Researcher: The target is a ZW10 C-terminal helical domain-containing protein from Exobasidiomycetes: MSALGALVEHVLSRVLSEVEDLEDISEKESERIAEAVKLLAPLEDLFVDPRSGQTAVALFVPSWFKCSYLCEILTGSLADIDFLYSEAAALVDYSPRELAKLVRALFADTPKRQKLLEKFVIAPPT

The starting binder is a nanobody: QVQLVESGGGLVQAGGSLRLSCVVSGSVPSGYKMGWYRQAPGKQRELVAAIYQLGITYYVDSVKGRFTISKDNAKKTVYLQMNSLKPEDTADYFCNLRRGRGYYLNVWGQGTQVTVSS

Backbone model:
């Protein structure tokens, strides 16, 4: 189990690192990356306790949920990302700096983009 | 190609309940979210509830606590459970599948009528 988890983590952390290095992500690139991560989604079942149905995937694959939410970011609108960040608090594995970089890479410079980027400047005090 | 078929609408007394179903056919790629919209006569179509791929849900304030959106991935079905219905909930209800970014795909069902009598 731990050896399989380490392999999956290696793959996911490379995906995250490669995406982090992109300064511009085309719509087709974001679709290809999201589909590639989707192919790995069934592997979560290997880390689910069949008796309780609870997942332990984050214990064996620390990047699992960060990579899963990457797919939501890559395929989402500015409004989707705003909701996931501001109201759903679902993007907790991302720093405001990481989110700002992704949003700049994905979307053209528009007033809607600028409005979202301003929310990322307001980091928690502590 | 993706197609959406709604069912479950009808006439119901105020305070009653209905469950709408939206069956998805065809191949659904990653990154789509699904939702329910409604349109009353003479009004613009408005979002009611949405569900993201990972299960995060959104509701407009007027339906929070009364409506629940859910999905069954095995059946390729999205549901809207509507409780404590009010006459102002009367509308055509439409299932939607859309991609937020990329090739802008926006797939609608035919709609199902919900009528809430007082």
């Amino acid at each position: 189990m731990s050896a399989l988890g380490a392999l999956v983590e290696h793959v996911l952390s490379r995906v995250l690192s490669e995406v982090e290095d992109l300064e511009d992500i085309s719509e087709k690139e974001s679709e290809r990356i999201a589909e590639a991560v989707k192919l790995l989604a069934p592997l979560e079942d290997l880390f689910v306790d069949p008796r309780s149905g609870q997942t332990a995937v984050a214990l064996f694959v620390p990047s699992w949920f960060k990579c899963s939410y990457l797919c939501e970011i890559l395929t989402g609108s500015l409004a989707d990302i705003d909701f996931l960040y501001s109201e759903a608090a679902a993007l907790v594995d991302y720093s405001p700096r990481e989110l700002a970089k992704l949003v700049r890479a994905l979307f053209a410079d528009t007033p809607k983009r600028q409005k979202l980027l301003e929310k990322f400047v307001i980091a928690p005090p502590t | 190609q993706v197609q959406l078929v709604e069912s479950g609408g009808g006439l119901v007394q105020a305070g009653g309940s209905l469950r709408l179903s939206c069956v998805v056919s065809g191949s659904v790629p990653s990154g789509y979210k699904m939702g329910w919209y409604r349109q009353a006569p003479g009004k613009q179509r408005e979002l009611v509830a949405a569900i993201y791929q990972l299960g995060i849900t959104y509701y407009v304030d007027s339906v929070k606590g009364r409506f629940t959106i859910s999905k069954d991935n095995a059946k390729k079905t999205v549901y809207l459970q509507m409780n404590s219905l009010k006459p102002e909930d009367t509308a055509d209800y439409f299932c939607n599948l859309r991609r937020g970014r990329g090739y802008y795909l926006n797939v609608w069902g035919q709609g199902t009528q919900v009528t809430v009598s007082s």

How does it sit?

Modeller: All structures and outcomes here come from computation, with no affinities measured. Numbering is sequential along each chain, not an antibody scheme.

The binder's CDR1 hydrogen-bonds to target Glu35, Lys38 and Thr75, and its Lys33 pairs with target Asp80. In CDR2, Tyr52, Ile56 and Tyr58 gather around target Phe83. In CDR3, Arg99 pairs with target Glu31, while Arg101 rests against target Leu106 and Phe107.

Researcher: The first swap, Y32W in CDR1, would impair recognition of the target. True?

Modeller: Not true; predicted recognition improves, and this becomes the baseline. Neither ring holds a steady target contact, so the cause may be indirect. Binder Lys33 trades target Asp80 for Glu72 and Thr75. Binder Arg101 gains a hydrogen bond to target Ser26's backbone, while binder Gly100 loses one to target Thr75.

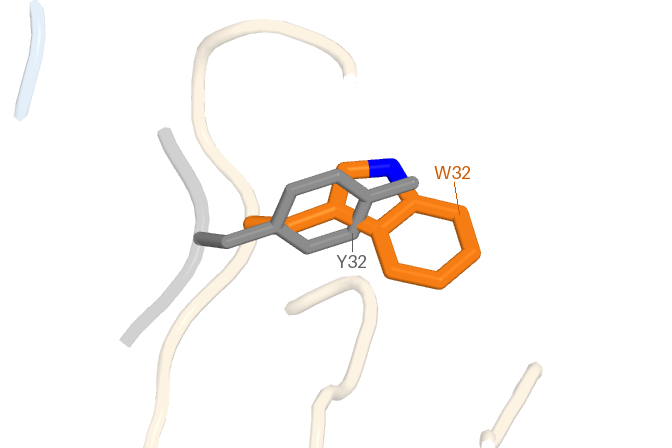
Y32W, with the old side chain gray and the new orange; target residues, blue in close-ups, are too distant to appear. Each close-up shows one of several predicted models, with close polar atoms joined by dashes; the description keeps to bonds found in a majority of the models.

Researcher: Choose one label for G100K in CDR3: beneficial, detrimental or neutral.

Modeller: Strongly detrimental in the prediction, so the baseline stays. Binder Gly100 shares a backbone hydrogen bond with target Ser77, whereas the lysine variant cannot be placed reliably. The loop may need glycine's small size or flexibility to approach so closely.

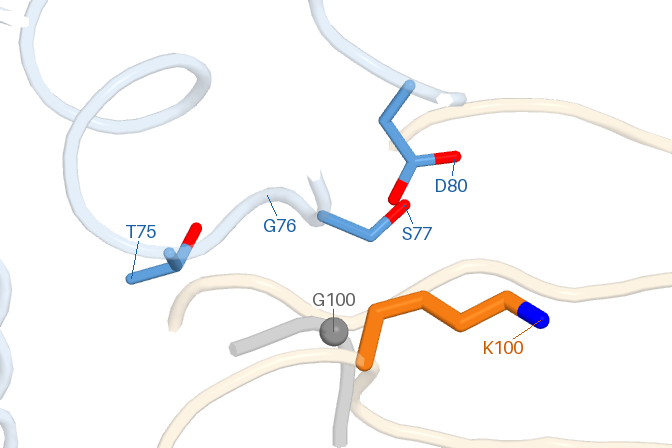
G100K beside target Thr75, Gly76, Ser77 and Asp80.

Researcher: Is I56L, in CDR2, worse at binding than the baseline?

Modeller: Yes, predicted to be far worse, and it is dropped. Binder Ile56 nestles against target Tyr69, Phe83, Leu84 and Ala88; leucine keeps only Tyr69. Both are hydrophobic and equal in size, so the position of the branch probably decides the fit.

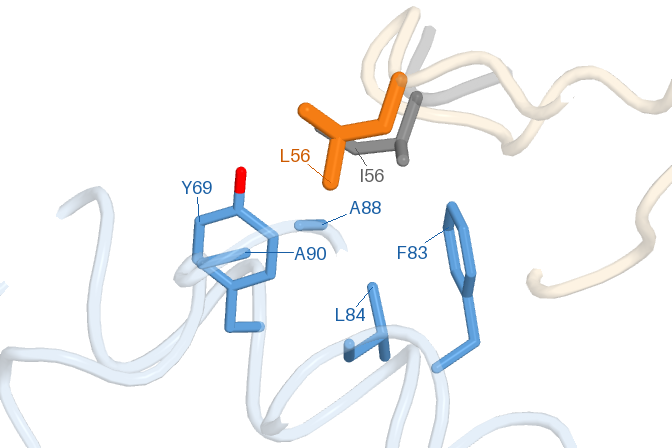
I56L with target Tyr69, Phe83, Leu84 and Ala88.

Researcher: Rate Y52R, in CDR2, as positive, negative or null for affinity.

Modeller: Negative, most likely, by a large computed margin. Binder Tyr52 lies against target Glu72, Asp80, Phe83 and Leu84 and hydrogen-bonds to Asp80. Arginine might seem suited to those acids, but no dependable binding mode emerges, perhaps because the ring's packing is lost. Tyrosine stays.

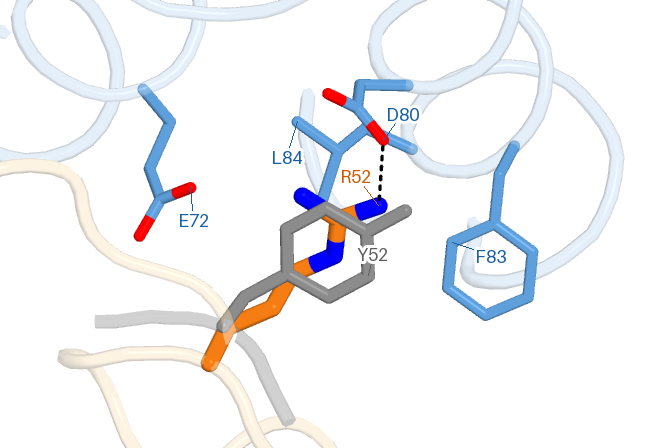
Y52R with target Glu72, Asp80, Phe83 and Leu84.

Researcher: Is T57F in CDR2 plus R99N in CDR3 an upgrade or a downgrade?

Modeller: A predicted downgrade, so neither is kept. Binder Arg99 forms salt bridges with target Glu27 and Glu31, while binder Thr57 only grazes target Phe83. Neither replacement holds a contact, and binder Tyr52 lets go of target Asp80. Losing a positive charge beside two acids is a plausible cause, but this step cannot separate the swaps.

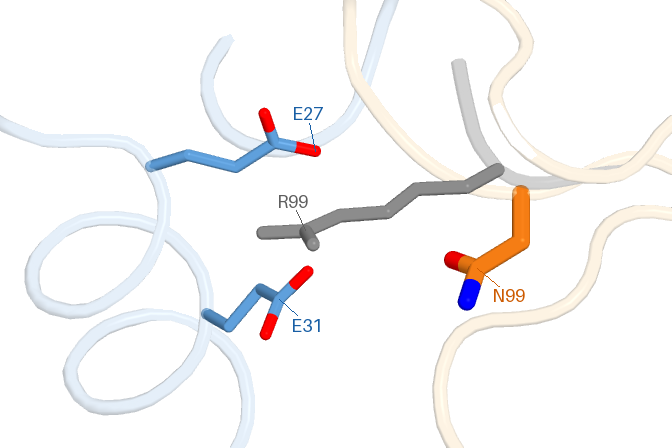
R99N with target Glu27 and Glu31.

Researcher: How does R101W, in CDR3, compare with the baseline in affinity?

Modeller: It is predicted to fall far short and is discarded. Binder Arg101 hydrogen-bonds to target Ser30 and the backbones of Ile25, Ser26 and Leu106, and leans on Glu27, Gly76, Leu106 and Phe107. With tryptophan, the binder's placement is uncertain. A rigid ring presumably cannot replace arginine's fan of hydrogen-bond donors.

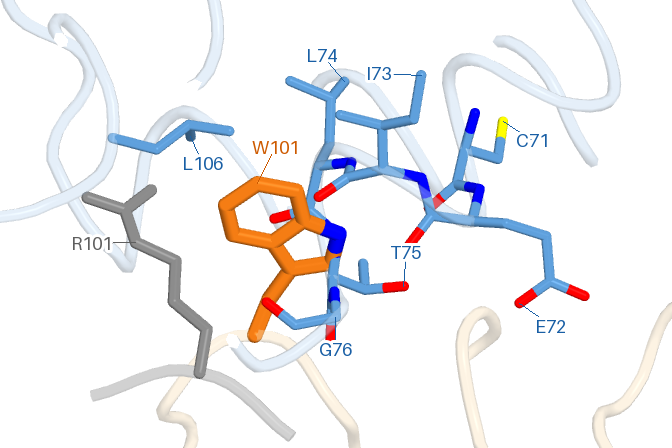
R101W laid onto the earlier pose, with target residues including Leu74, Thr75, Gly76 and Leu106.

Researcher: S30D in CDR1 with Y103L in CDR3 would impair recognition. True?

Modeller: True, modelled recognition is impaired, and the baseline stands. Binder Ser30 hydrogen-bonds to target Glu35, whereas aspartate merely brushes target Lys38. Binder position 103 hardly meets target Glu27 with either residue. Repulsion between aspartate and target Glu35 could contribute, though neither swap is isolated.

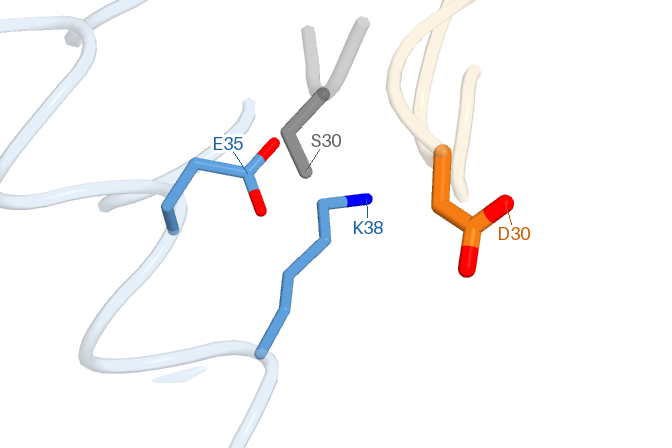
S30D with target Glu35 and Lys38.

Researcher: Beneficial, detrimental or neutral: Q53S in CDR2 with R98H in CDR3?

Modeller: Detrimental, as computed, so both are dropped. Serine still hydrogen-bonds to target Glu72 but lacks binder Gln53's packing there, and histidine loses binder Arg98's salt bridge to target Asp80. Binder Lys33 switches from target Glu72 to Asp80, apparently without compensating. Either shorter side chain could be responsible.

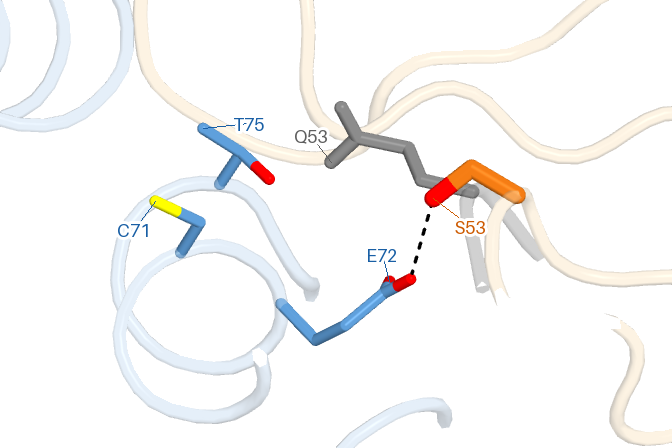
Q53S with target Cys71, Glu72 and Thr75.

Researcher: Does Y58V, in CDR2, bind worse than the baseline?

Modeller: Yes, far worse by prediction, and it is not kept. Like binder Tyr58, valine touches target Phe83, and it even adds Ala88, but binder Ile56 loses its own hold on Phe83. A short, branched residue may disturb their shared packing, though the contacts hardly explain so large a drop.

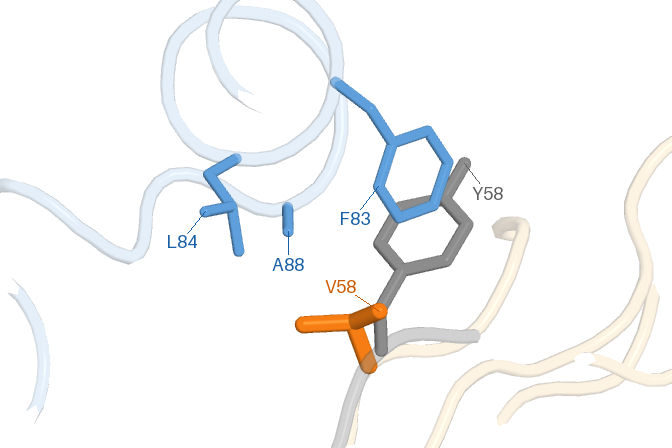
Y58V, the old binder laid onto the new pose, with target Phe83, Leu84 and Ala88.

Researcher: Rate R101K with Y103R, both in CDR3: positive, negative or null?

Modeller: Negative for predicted affinity, leaving the baseline unchanged. Lysine still reaches target Leu106 and Phe107 but loses the hydrogen bonds to target Ile25, Ser26 and Ser30. Binder position 103 goes from skimming target Glu27 to no lasting contact. Charge alone seems insufficient at binder position 101, although the second swap may share the blame.

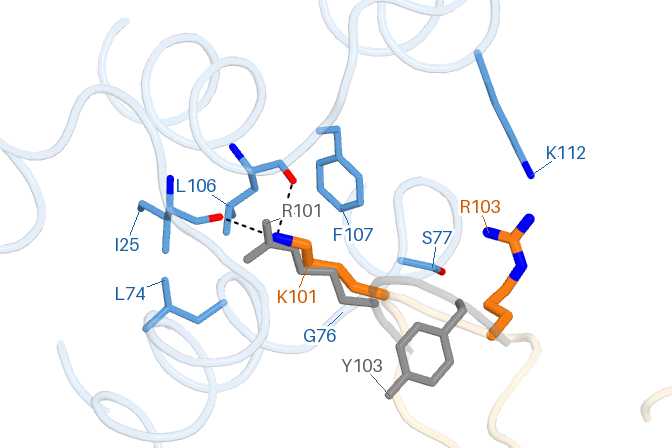
R101K and Y103R with target residues including Ile25, Leu106 and Phe107.

Researcher: Is K33M, in CDR1, an upgrade or a downgrade?

Modeller: Neither; it is a predicted sideways move, and lysine stays. Binder Lys33's salt bridge to target Glu72 and hydrogen bond to Thr75 give way to methionine packing against target Asp80. CDR3 also gains contacts with target Thr75 and Glu31, which may offset the loss. The charge here appears dispensable.

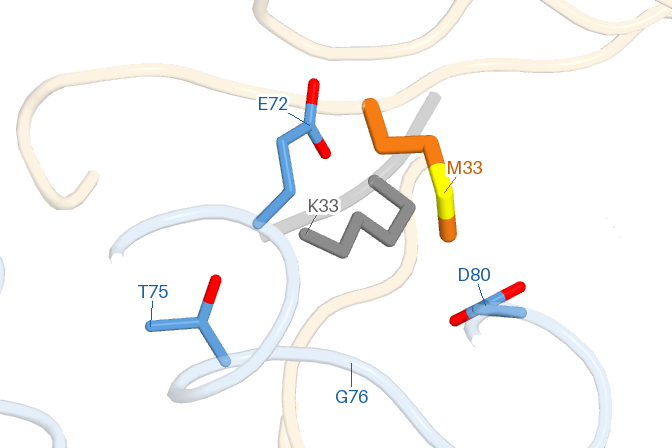
K33M with target Glu72, Thr75, Gly76 and Asp80.

Researcher: How does K33Y combined with Y52V compare with the baseline?

Modeller: Its expected affinity falls far short, so neither carries forward. No convincing arrangement replaces the one in which binder Lys33 pairs with target Glu72 and binder Tyr52 spans target Asp80 and Phe83. Valine lacks tyrosine's ring and hydroxyl, a likely cost, but the new ring at binder position 33 could also interfere.

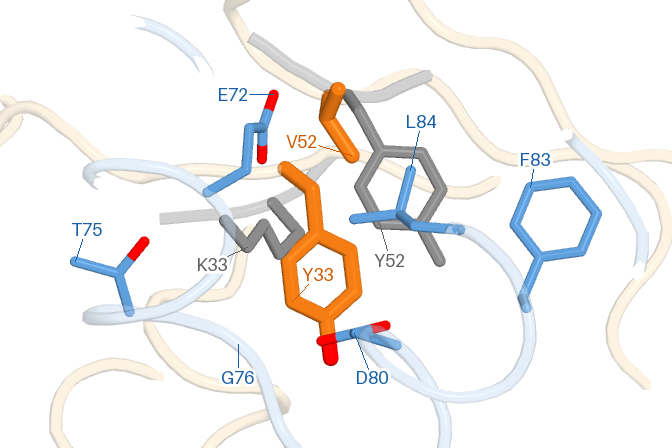
K33Y and Y52V laid onto the earlier pose, with target residues including Glu72, Asp80 and Phe83.

Researcher: Y52N would impair recognition. True?

Modeller: True, predicted recognition suffers severely, and tyrosine remains. The variant finds no reliable position on the target. Asparagine can hydrogen-bond, but is probably too short to reach target Asp80 while covering Phe83 and Leu84 as binder Tyr52 does.

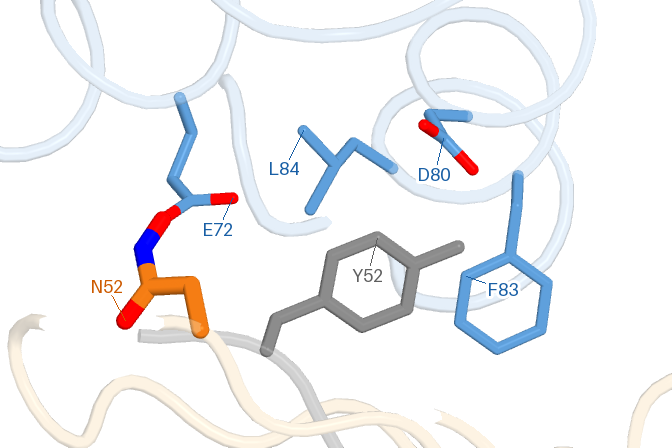
Y52N with target Glu72, Asp80, Phe83 and Leu84.

Researcher: Which label fits P29I in CDR1: beneficial, detrimental or neutral?

Modeller: Beneficial, as modelled, and it joins Y32W in the baseline. Neither residue steadily touches the target, so removing proline may act by letting the loop resettle. Binder Lys33 moves its salt bridge from target Glu72 to Asp80, binder Arg99 and Gly100 engage target Thr75, and binder Ser30 releases target Glu35.

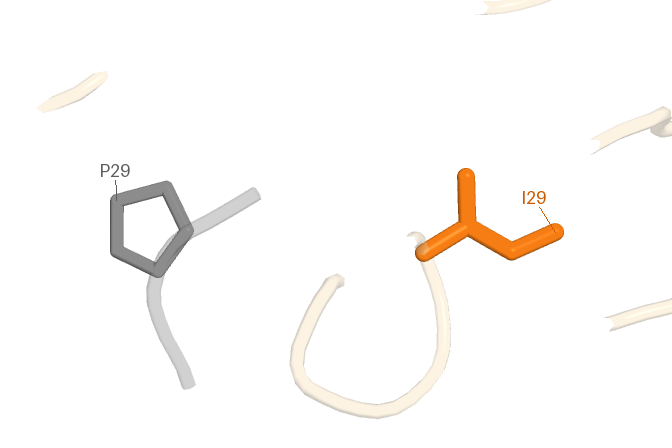
P29I, the old binder laid onto the new pose, with no target residue near enough to draw.

Researcher: Is K33S worse at binding than this baseline?

Modeller: Yes, it is predicted to be worse and is set aside. Binder Lys33 packs and pairs with target Asp80, whereas serine only grazes target Glu72. Given methionine's tolerance on the earlier baseline, lost reach probably matters more than lost charge.

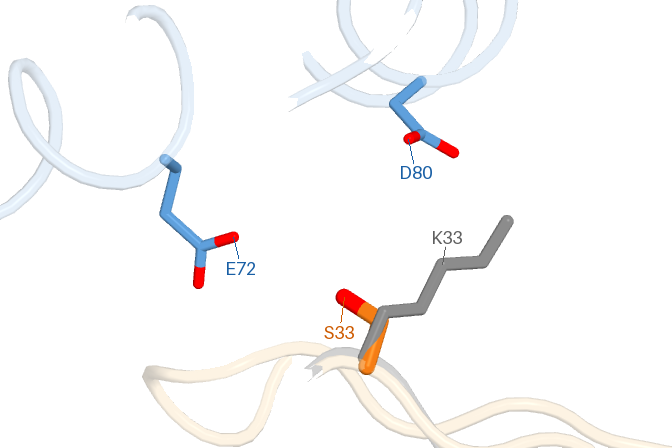
K33S with target Glu72 and Asp80.

Researcher: Rate Y52S as positive, negative or null.

Modeller: Strongly negative in the prediction, so the baseline holds. Binder Tyr52's packing and hydrogen bond to target Asp80 give way to an uncertain complex. A hydroxyl alone seems inadequate without the ring that positions it and covers target Phe83 and Leu84.

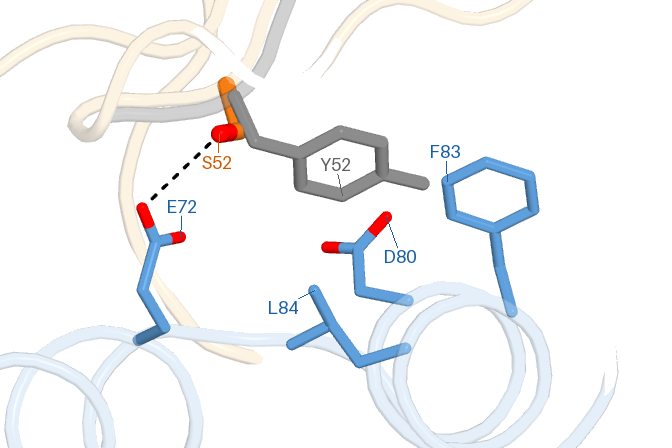
Y52S with target Glu72, Asp80, Phe83 and Leu84.

Researcher: Is S30F in CDR1 with Y58R in CDR2 an upgrade or a downgrade?

Modeller: A predicted upgrade, and both are kept. Binder Ser30 scarcely meets target Lys38, and phenylalanine has no stable contact. Binder Arg58 lies against target Phe83 as tyrosine does, plausibly using reach that valine lacks. Binder Ile29 now meets target Lys38 and Leu39, and binder Gly31's backbone bonds to that lysine, while binder Leu54 loses packing on target Glu72. Neither swap can be credited alone.

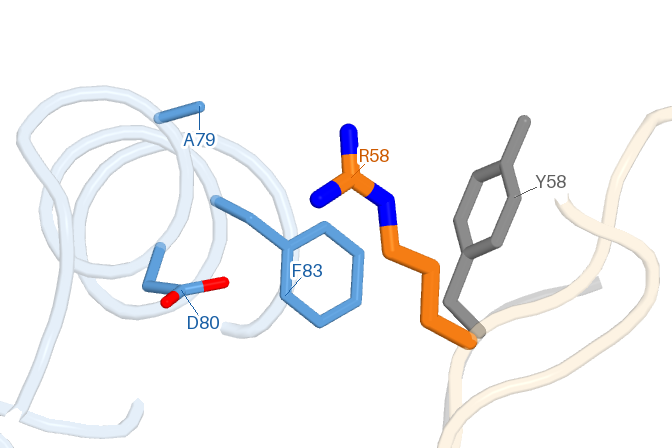
Y58R with target Ala79, Asp80 and Phe83.

Researcher: Which design is best overall?

Modeller: The one carrying P29I, S30F, Y32W and Y58R: QVQLVESGGGLVQAGGSLRLSCVVSGSVIFGWKMGWYRQAPGKQRELVAAIYQLGITRYVDSVKGRFTISKDNAKKTVYLQMNSLKPEDTADYFCNLRRGRGYYLNVWGQGTQVTVSS

It is predicted to bind far better than the start, with a confidently modelled interface in which binder Trp32 now rests on target Ala34, Glu35 and Lys38.

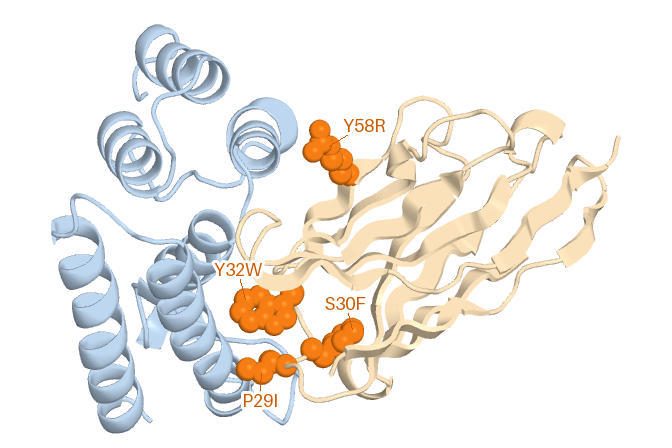
The final complex, target pale blue and binder pale orange, with side chains that differ from the start as orange spheres.

Researcher: What does this target want from a binder?

Modeller: The predictions favor covering target Phe83 and its neighbours with the binder's aromatic Tyr52, beta-branched Ile56 and a long side chain at 58. In CDR3, they favor Gly100 for close approach, Arg101 for backbone hydrogen bonds and probably Arg99 facing the target's glutamates. In CDR1, they favor hydrophobic Ile29 and Trp32 beside target Lys38, and a long residue at 33, charged or not.

They most strongly disfavor replacing binder Tyr52, adding bulk at 100, or placing tryptophan at 101, leucine at 56 or valine at 58. Less certainly, since the swaps come in pairs, they disfavor an acid at binder position 30 and shorter replacements for Gln53 or the CDR3 arginines.